# Antibody substitutions at the surface of TerB

The target is tellurite resistance protein TerB from Tenacibaculum.

Target sequence: MTEKKFSKHFYIHIAYLFYSLAMVDKKIEIDEKRKIVAIVERSWLETIENKEVIYETLRSLIKEKITSEEAFQKFKAFVIANKEYFTNDTAKKIIKASHSICEAFASKNKSELILLARIHKLLQTNEA

Starting antibody Fv, with each chain numbered sequentially: VH: QVQLVQSGAEVKKPGSSVKVSCKASGYTFSDYPMHWVRQAPGQGLEWIGYIALKYDTIEYNQKFKDKATITADESTNTAYMELSSLRSEDTAVYYCARISDYHSYWGQGTLVTVSS VL: DIQMTQSPSTLSASVGDRVTITCSASSSTYYLHWYQQKPGKAPKLLIYTVSSRASGVPARFSGSGSGTEFTLTISSLQPDDFATYYCHQMFSFPYTFGQGTKVEVK

This is the structural model for those sequences.
């Protein structure tokens, strides 16, 4: 029953999370938006009809100058409210995709590592 | 079956405090946040905040940050909301609720009446 | 804060009428929920994530919309449907409800 719930609102919040990772060093380029979308498409299999939702969400976040921390807090609130989305399999996909986002920036930024650790902590508590 | 059973109605004087309880059953209490929502007589619903024990997180609507204190006792599967410095405007039905994007479960409500 | 504004505030209708309630958000929520509340009772989830009916909700209830504009429709009003309806967003803190729409007997 959860597969349908991975469409629009789930991918909106995934965009918030990956934006938070991309913005931790205060950079977002057009190429990075394409990388985010590609990682999401590969992580959740099949072509996702929500590709436009992801682009629209990222564009809005950039236009409104949302900070990395604000975007992470939005994702965190979604995780807390919607335990059913965050099975062990889904958590693993998100963590793997998060590492892929950070690898795309080719840096060992201390802030990126701290944020990755926060993501791991958040998603590991989903099961107990 | 998920059940949320709240403490009984309260009549309080201005300036006092009240603590409303919400006992949960039918699920693992710490796995889901417990929300508090109020409804003044003849009025709509207002979200007060939630406690999410699993994530060590309490969130408040800023409107209620200095009015409400949300706590929980995992050993008794009970959430609490304390209202301080009561005024007549605090007269309302207060609900606890387990809410997500797919399901909602609500307590029966607790009427708190503040009058002199 | 995202303000949720419902229209109309009160609606008089007869059994069999098509009823439409709108909810306008002050900024995009992308999705929202609809609740039904009868006097003396807690709210009950009616429609979640714009258009999905909660368990046990009759097919005459439907939801639609996107972005900032959302609609709840009752295709043929029944006696059990006289109630107050609230839209609710859980996209941004603080979570907010619309002011309510009371559907009452004409």
């Amino acid at each position: 029953m959860t597969e349908k719930k991975f469409s629009k609102h789930f991918y909106i919040h995934i965009a918030y999370l990956f934006y938070s990772l991309a913005m931790v060093d205060k950079k977002i380029e057009i190429d990075e938006k394409r990388k985010i979308v590609a990682i999401v498409e590969r992580s959740w299999l099949e072509t996702i009809e929500n590709k436009e939702v992801i682009y629209e969400t990222l564009r809005s976040l950039i236009k409104e100058k949302i900070t990395s921390e604000e975007a992470f807090q939005k994702f965190k609130a979604f995780v807390i409210a919607n335990k059913e989305y965050f099975t062990n399999d889904t958590a693993k996909k998100i963590i793997k995709a998060s590492h892929s986002i950070c690898e795309a920036f080719a840096s060992k930024n201390k802030s990126e590592l701290i944020l990755l650790a926060r993501i791991h902590k958040l998603l590991q508590t989903n099961e107990a | 079956q998920v059940q949320l059973v709240q403490s009984g109605a309260e009549v309080k004087k201005p300036g006092s405090s009240v603590k409303v309880s919400c006992k949960a059953s039918g699920y693992t209490f710490s796995d889901y946040p417990m929300h508090w929502v109020r409804q003044a007589p003849g009025q709509g619903l207002e979200w007060i905040g939630y406690i999410a024990l699993k994530y060590d997180t309490i969130e408040y609507n800023q409107k209620f940050k200095d009015k409400a204190t949300i706590t929980a006792d995992e050993s008794t599967n009970t959430a609490y909301m304390e209202l301080s410095s009561l005024r007549s405007e605090d007269t309302a039905v207060y609900y606890c609720a387990r809410i997500s994007d797919y399901h909602s479960y609500w307590g029966q409500g607790t009427l708190v009446t503040v009058s002199s | 804060d995202i303000q949720m504004t419902q229209s109309p505030s009160t609606l008089s209708a007869s059994v069999g009428d098509r009823v439409t309630i709108t909810c306008s958000a002050s900024s995009s929520t992308y999705y929202l929920h609809w609740y039904q509340q009868k006097p003396g009772k807690a709210p009950k989830l009616l429609i979640y994530t714009v258009s999905s009916r909660a368990s046990g909700v009759p097919a005459r209830f439907s939801g639609s919309g996107s972005g900032t504009e959302f609609t709840l429709t009752i295709s043929s009003l029944q006696p059990d449907d006289f109630a107050t309806y609230y839209c609710h967003q859980m996209f941004s803190f603080p979570y907010t409800f619309g002011q309510g729409t009371k559907v009452e007997v004409k």

The structures and binding effects described here all come from computed predictions, not measurements.

## Around target Ile80 and its neighbors

If heavy-chain Thr57Tyr + heavy-chain Arg98Trp + light-chain Tyr30Trp were made, would binding suffer? Yes, predicted binding would suffer badly.

In the starting design, heavy-chain Thr57 rests against target Ile80, heavy-chain Arg98 grazes target Glu84, and light-chain Tyr30 lies against target Ile12. The variant cannot be placed reliably on the target. Added bulk may crowd the interface, but no single substitution can be blamed. The starting design remains the template, the best design so far, on which the next round builds.

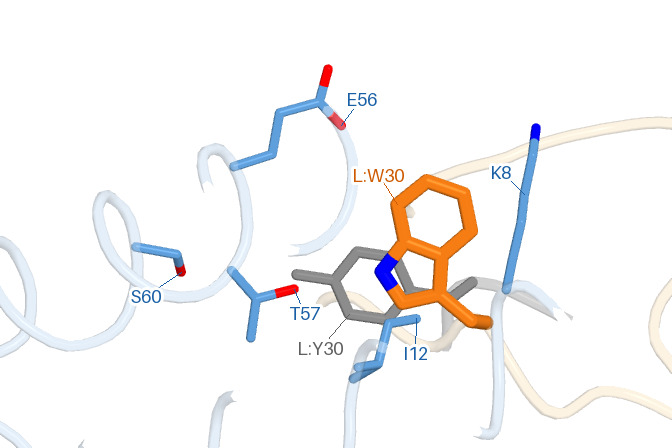
Light-chain Tyr30Trp is shown with target Lys8, Ile12 and Thr57, with the old side chain in gray, the new one in orange and target residues in blue. Throughout, dashed lines are the polar contacts of just the one model drawn; the description keeps to bonds found in a majority of the models.

Is heavy-chain Tyr50Asn likely to improve, impair or maintain binding? It is predicted to impair binding severely.

Heavy-chain Tyr50, in CDR-H2, sits against target Ile80, and with asparagine there is no dependable model of the complex. A short polar amide is probably a poor replacement for a broad ring against this hydrophobic side chain. The template keeps its tyrosine.

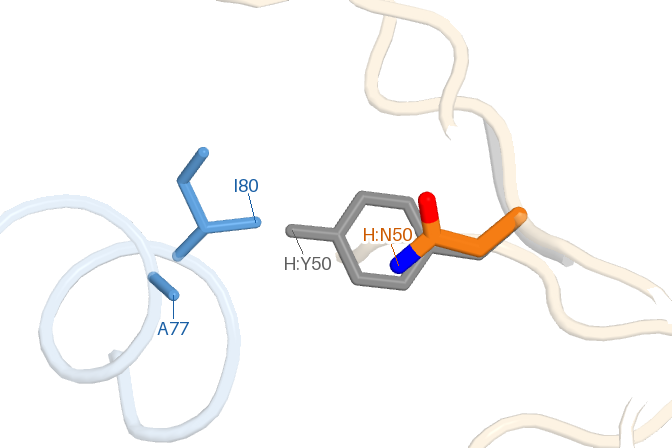
Heavy-chain Tyr50Asn is overlaid on the template's pose beside target Ala77 and Ile80.

Does heavy-chain Thr57Asp + Asp101Glu + Tyr102Leu impair binding? No, predicted binding is left about the same.

Heavy-chain Asp57 still touches target Ile80. In CDR-H3, the longer Glu101 keeps a backbone hydrogen bond to target Asn82 and trades the side-chain bond there for bonds to target Ser7, His9 and Tyr85. Heavy-chain Leu102 stays against target Tyr85 but lacks tyrosine's hydrogen bond. Elsewhere, the heavy chain gains bonds to target Glu84, while the light chain loses some packing on target Ile12 and His13. Gains and losses may cancel, and the template is unchanged.

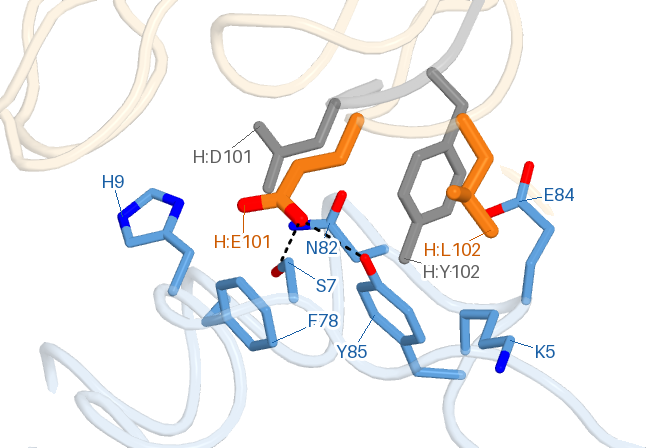
Heavy-chain Asp101Glu + Tyr102Leu is shown with target Ser7, His9, Phe78, Asn82 and Tyr85.

## Target Lys83 and the C-terminal stretch

Would binding suffer with heavy-chain Asp31Asn + heavy-chain Tyr32Leu + light-chain Phe93Pro? Yes, a large loss is predicted.

Heavy-chain Asp31 and Tyr32 lie against target Lys83 in the template, and light-chain Phe93 covers target Ala77. The substitutions remove a negative charge and aromatic surface, and proline constrains the CDR-L3 backbone. Any of these could matter, but the variant's placement is too uncertain to say which. None is carried forward.

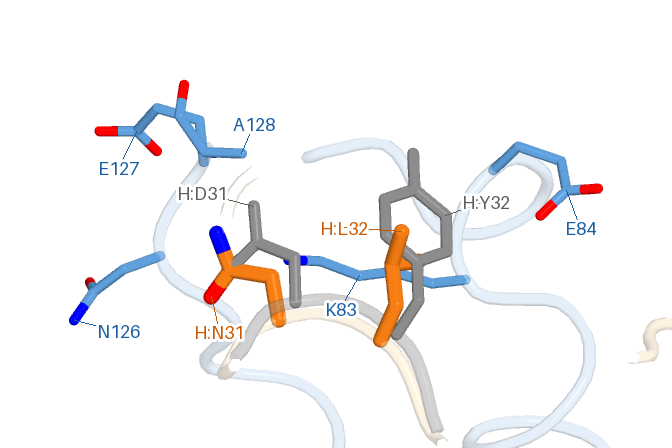
Heavy-chain Asp31Asn + Tyr32Leu appears with target Lys83, Glu84 and Asn126.

Should heavy-chain Tyr55Thr + light-chain Ser92His strengthen, weaken or preserve binding? It is expected to weaken binding greatly.

Heavy-chain Tyr55 spans target Ile80, Leu122 and Thr125 and hydrogen-bonds to target Asn126. Light-chain Ser92 bonds to target Lys74. No trustworthy arrangement emerges for the variant. Threonine is plausibly too small to bridge the tyrosine's patch, although the histidine may also contribute. The template stands.

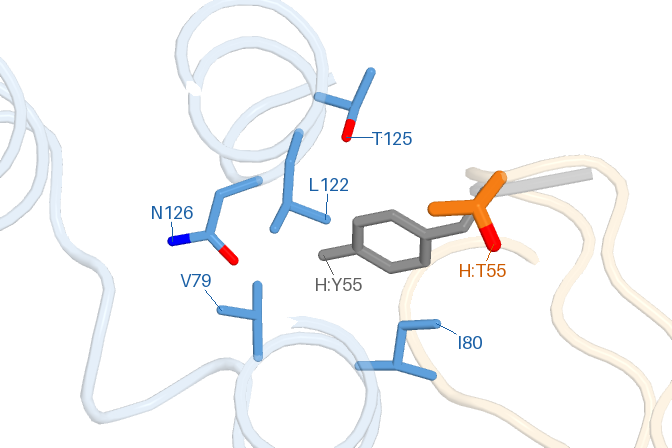
Heavy-chain Tyr55Thr is overlaid on the template's pose among target Ile80, Leu122, Thr125 and Asn126.

Does heavy-chain Lys54Gln impair binding? No, it improves predicted binding.

Heavy-chain Lys54 holds a positive charge close to target Lys83. Neutral glutamine hydrogen-bonds to that lysine and keeps the backbone bond to target Thr125, so relief of repulsion is a reasonable explanation in this template. Contacts also shift in CDR-H3, where Ser100 gains a bond to target Glu84 and Asp101 replaces Tyr102 in bonding to target Tyr85. This variant becomes the template.

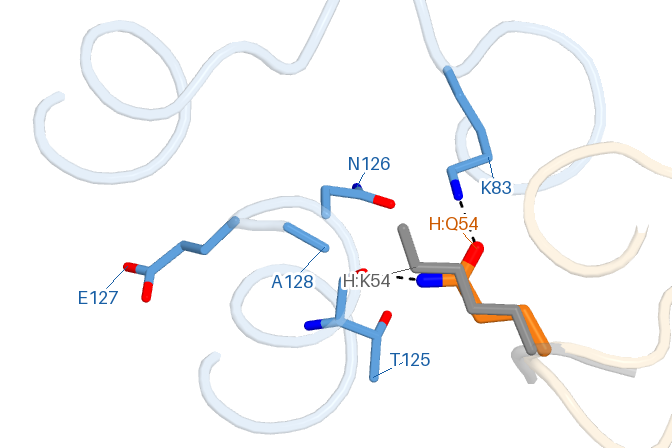
Heavy-chain Lys54Gln is shown with target Lys83, Thr125 and Asn126.

## The target face from Ala77 to Tyr85

If light-chain Phe93Thr + Tyr95Phe were made, would binding suffer? Yes, computed binding would fall sharply.

Light-chain Phe93 rests on target Ala77, while light-chain Tyr95 only brushes target Ala77 and Ala81. The variant has no reliable bound structure. Losing the ring over Ala77 is a plausible cause, consistent with the round containing Phe93Pro, but neither round isolates it. Both substitutions are dropped.

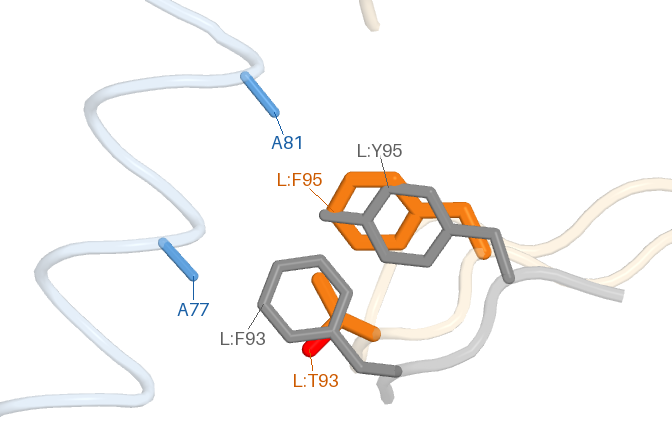
Light-chain Phe93Thr + Tyr95Phe appears beside target Ala77 and Ala81.

Is heavy-chain His103Lys likely to improve, impair or maintain binding? The prediction is a large impairment.

Heavy-chain His103 lies against target Glu84 and hydrogen-bonds to it. Lysine might seem a natural partner for glutamate, yet it makes no lasting target contact. Heavy-chain Ser100 also loses its bond to Glu84, and heavy-chain Asp101 lets go of target Tyr85, though some contacts form elsewhere. Shape and hydrogen-bond geometry appear to matter more here than opposite charge. The template keeps histidine.

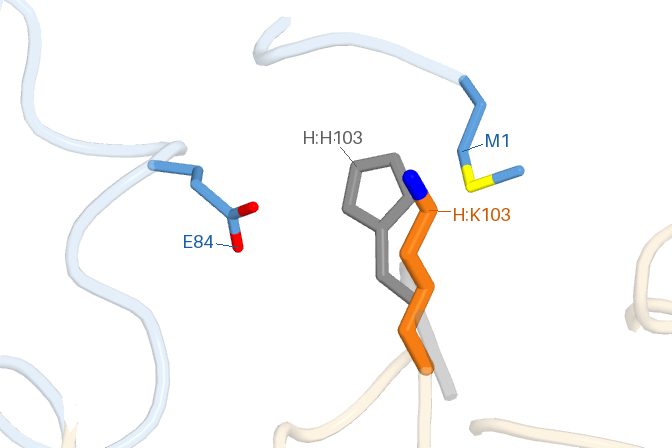
Heavy-chain His103Lys is shown with target Met1 and Glu84.

Does heavy-chain Pro33Met + Tyr55Trp impair binding? Yes, modelled binding is much poorer.

Heavy-chain Met33 keeps proline's contact with target Ile80 and adds Ala81. Heavy-chain Trp55 still covers target Ile80 and Leu122 and reaches Lys83, but it bonds to the backbone of Leu122 where tyrosine bonds to Asn126. These contacts do not explain so large a loss, a reminder that touching more residues need not help. The template stays.

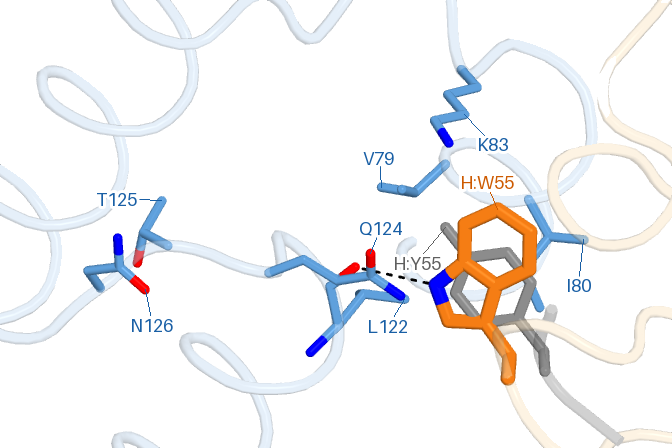
Heavy-chain Tyr55Trp appears among target Ile80, Lys83, Leu122 and Asn126.

Would binding suffer with heavy-chain Tyr50Phe + heavy-chain Asp101Trp + light-chain Tyr30Arg? Yes, it is predicted to suffer greatly.

Heavy-chain Asp101 hydrogen-bonds to target His9 and Tyr85 and makes a backbone bond with Asn82. Heavy-chain Tyr50 touches target Ile80, and light-chain Tyr30 touches target Ile12. The variant finds no convincing placement. Bulky tryptophan could disrupt the aspartate's polar network, though the other substitutions may share the blame. Nothing is carried forward.

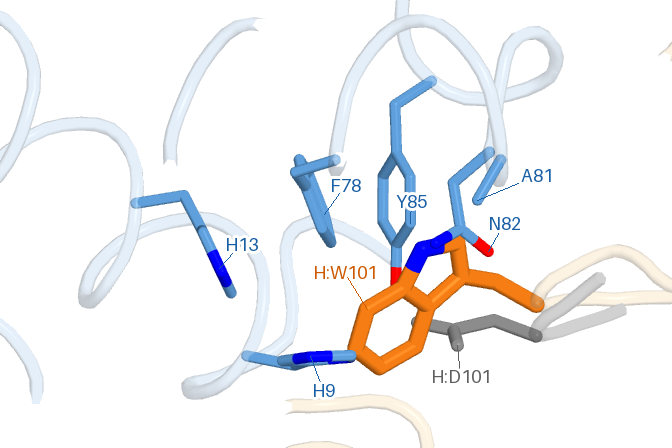
Heavy-chain Asp101Trp is overlaid on the template's pose near target His9, Phe78, Asn82 and Tyr85.

Should heavy-chain Ser100Asn + Tyr102Phe strengthen, weaken or preserve binding? It is expected to strengthen binding.

Heavy-chain Asn100 keeps serine's hydrogen bond to target Glu84 and adds one to the backbone of target Ala81. Heavy-chain Phe102 gives up tyrosine's bond to the backbone of target Lys5 but stays against Glu84 and Tyr85. Heavy-chain Arg98 loses a salt bridge to target Glu84. The amide's longer reach may outweigh these losses, but neither substitution is tested alone. Both enter the template.

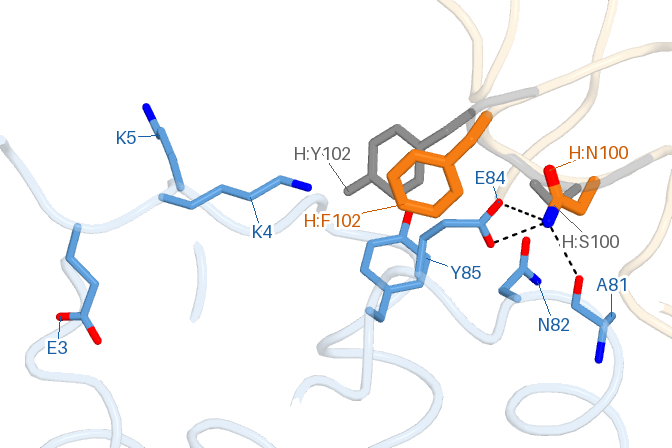
Heavy-chain Ser100Asn + Tyr102Phe is shown with target Lys5, Ala81, Glu84 and Tyr85.

Does heavy-chain Asp101Thr + Phe102Tyr impair binding? Yes, predicted binding is heavily impaired.

Heavy-chain Thr101 bonds to target Asn82 and the backbone of Ala81, abandoning aspartate's bonds to target His9 and Tyr85. Heavy-chain Asn100 loses its own bond to Ala81, and light-chain Phe91 loses packing on target Ile12 and its backbone bond to Lys74. The restored heavy-chain Tyr102 still lies against target Glu84 and Tyr85, so threonine seems the likelier cause, though it is not isolated. The template is unchanged.

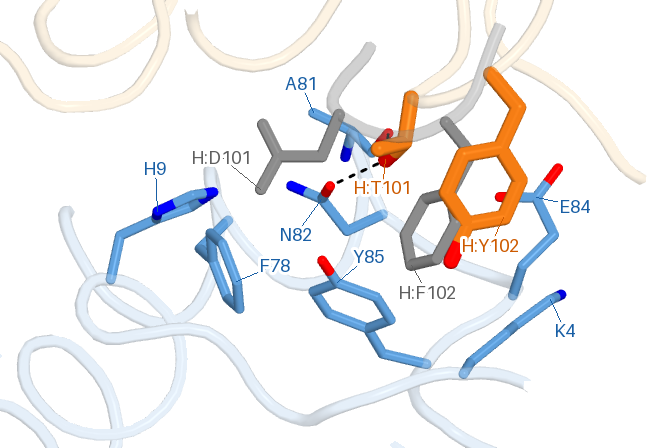
Heavy-chain Asp101Thr + Phe102Tyr appears with target His9, Ala81, Asn82 and Tyr85.

## The target's N-terminal helix and the Lys83 flank

If heavy-chain Gln54Tyr + light-chain Phe91Ser were made, would binding suffer? Yes, a steep decline is predicted.

Heavy-chain Gln54 hydrogen-bonds to target Lys83 and Gln124 in this template. Light-chain Phe91 nestles among target Ile12, His13, Tyr16 and Lys74. The variant's position on the target is uncertain. Serine would probably leave the ring's space unfilled, and tyrosine may not reproduce glutamine's bonds. Neither is kept.

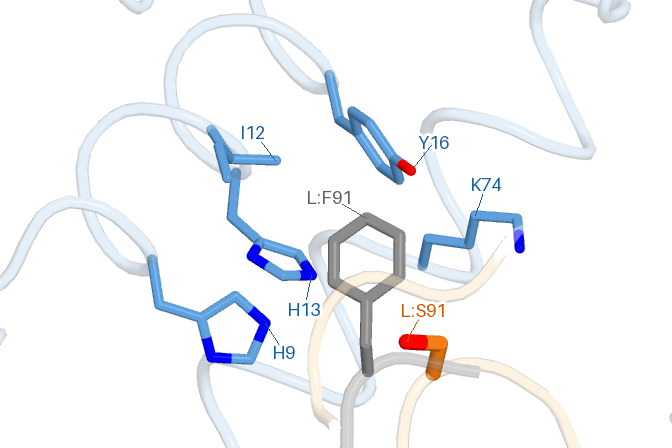
Light-chain Phe91Ser is shown among target His9, Ile12, His13, Tyr16 and Lys74.

Is light-chain Tyr30Gly likely to improve, impair or maintain binding? It is predicted to roughly maintain binding.

Light-chain Tyr30 leans on target Ile12, whereas glycine only skims target Lys8 and Ile12. Removing the whole side chain changes little, which suggests that this ring contributes little overall. With no clear gain, the template stays as it is.

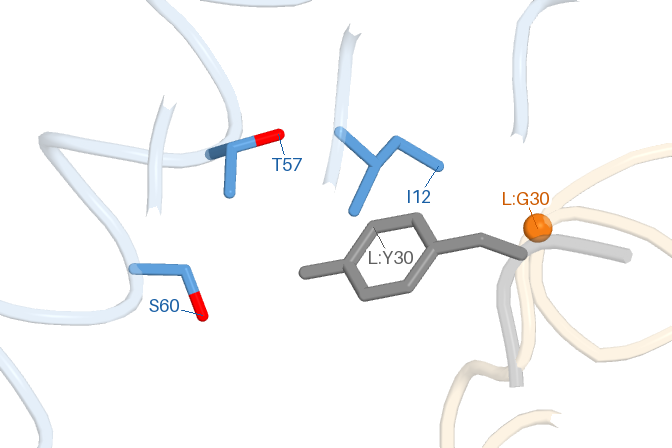
Light-chain Tyr30Gly appears with target Ile12, Thr57 and Ser60.

Does heavy-chain Gln54Lys + light-chain Tyr30Gly + light-chain Tyr31Asp impair binding? No, computed binding improves.

Heavy-chain Lys54 gives up glutamine's bonds and again sits near the like charge of target Lys83, but it touches target Thr125 and bonds to the backbone of Ala128. Light-chain Gly30 makes only glancing contact, and light-chain Asp31 takes tyrosine's place against target His9. Heavy-chain Tyr32 gains contacts with target Lys83 and Glu84, and heavy-chain Tyr55 bonds to the backbone of target Asn126, while light-chain Ser92 loses its bond to target Lys74.

Glycine alone is about neutral and the earlier round favors glutamine over lysine, so aspartate beside a histidine is a tempting explanation. It is never tested alone, however, and the gain may depend on the combination. All three substitutions enter the template.

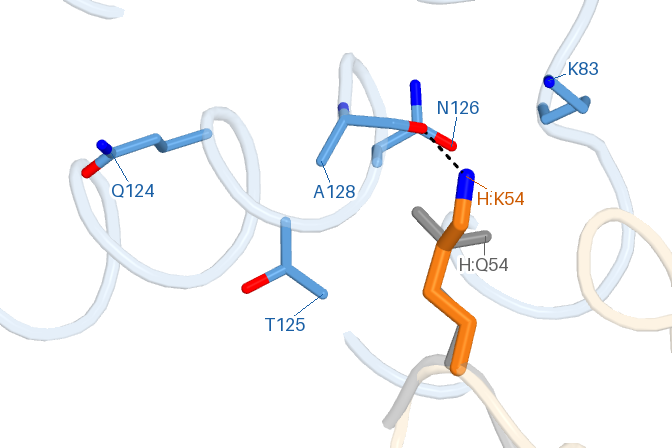
Heavy-chain Gln54Lys is shown with target Lys83, Gln124, Thr125 and Ala128.

## The whole interface

This template is the best design overall, with predicted binding far better than at the start and a confidently modelled interface. It carries heavy-chain Ser100Asn + Tyr102Phe and light-chain Tyr30Gly + Tyr31Asp, with heavy-chain position 54 back at its original lysine.

Final sequence: VH: QVQLVQSGAEVKKPGSSVKVSCKASGYTFSDYPMHWVRQAPGQGLEWIGYIALKYDTIEYNQKFKDKATITADESTNTAYMELSSLRSEDTAVYYCARINDFHSYWGQGTLVTVSS VL: DIQMTQSPSTLSASVGDRVTITCSASSSTGDLHWYQQKPGKAPKLLIYTVSSRASGVPARFSGSGSGTEFTLTISSLQPDDFATYYCHQMFSFPYTFGQGTKVEVK

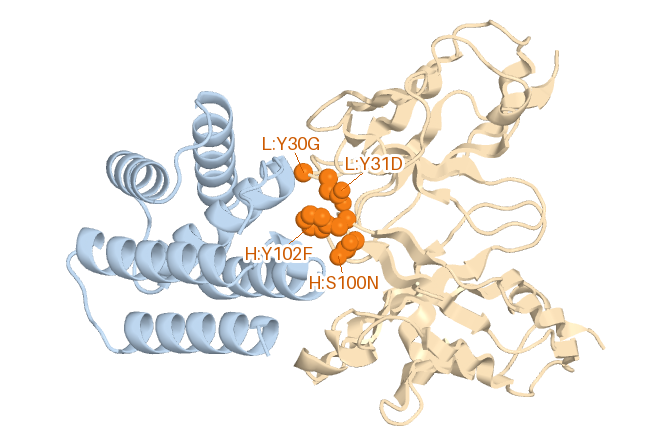
The final complex is shown with the target in pale blue, the binder in pale orange and the side chains that differ from the start as orange spheres.

The predictions favor aromatic cover for the target's nonpolar patches. Heavy-chain Tyr50 and Tyr55 join Pro33 around target Ile80, light-chain Phe91 sits by target Ile12 and His13, and light-chain Phe93 covers target Ala77. Of these, only Tyr50 is tested alone.

In CDR-H3, they favor well-fitted polar side chains: Asn100 toward target Ala81 and Glu84, an acid at 101 toward target His9 and Tyr85, and His103 toward target Glu84. Heavy-chain position 102 seems to need packing surface more than a hydroxyl. There is more freedom at light-chain position 30, which tolerates glycine, and at light-chain 31, which accepts aspartate in combination. The choice of glutamine or lysine at heavy-chain 54 may depend on context.

The predictions argue against shrinking the anchoring rings, replacing heavy-chain His103 with lysine for its charge, removing the acid at heavy-chain 101, or adding bulk simply to touch more of the target. Most of these cautions come from combined substitutions, so they apply less certainly to any one residue.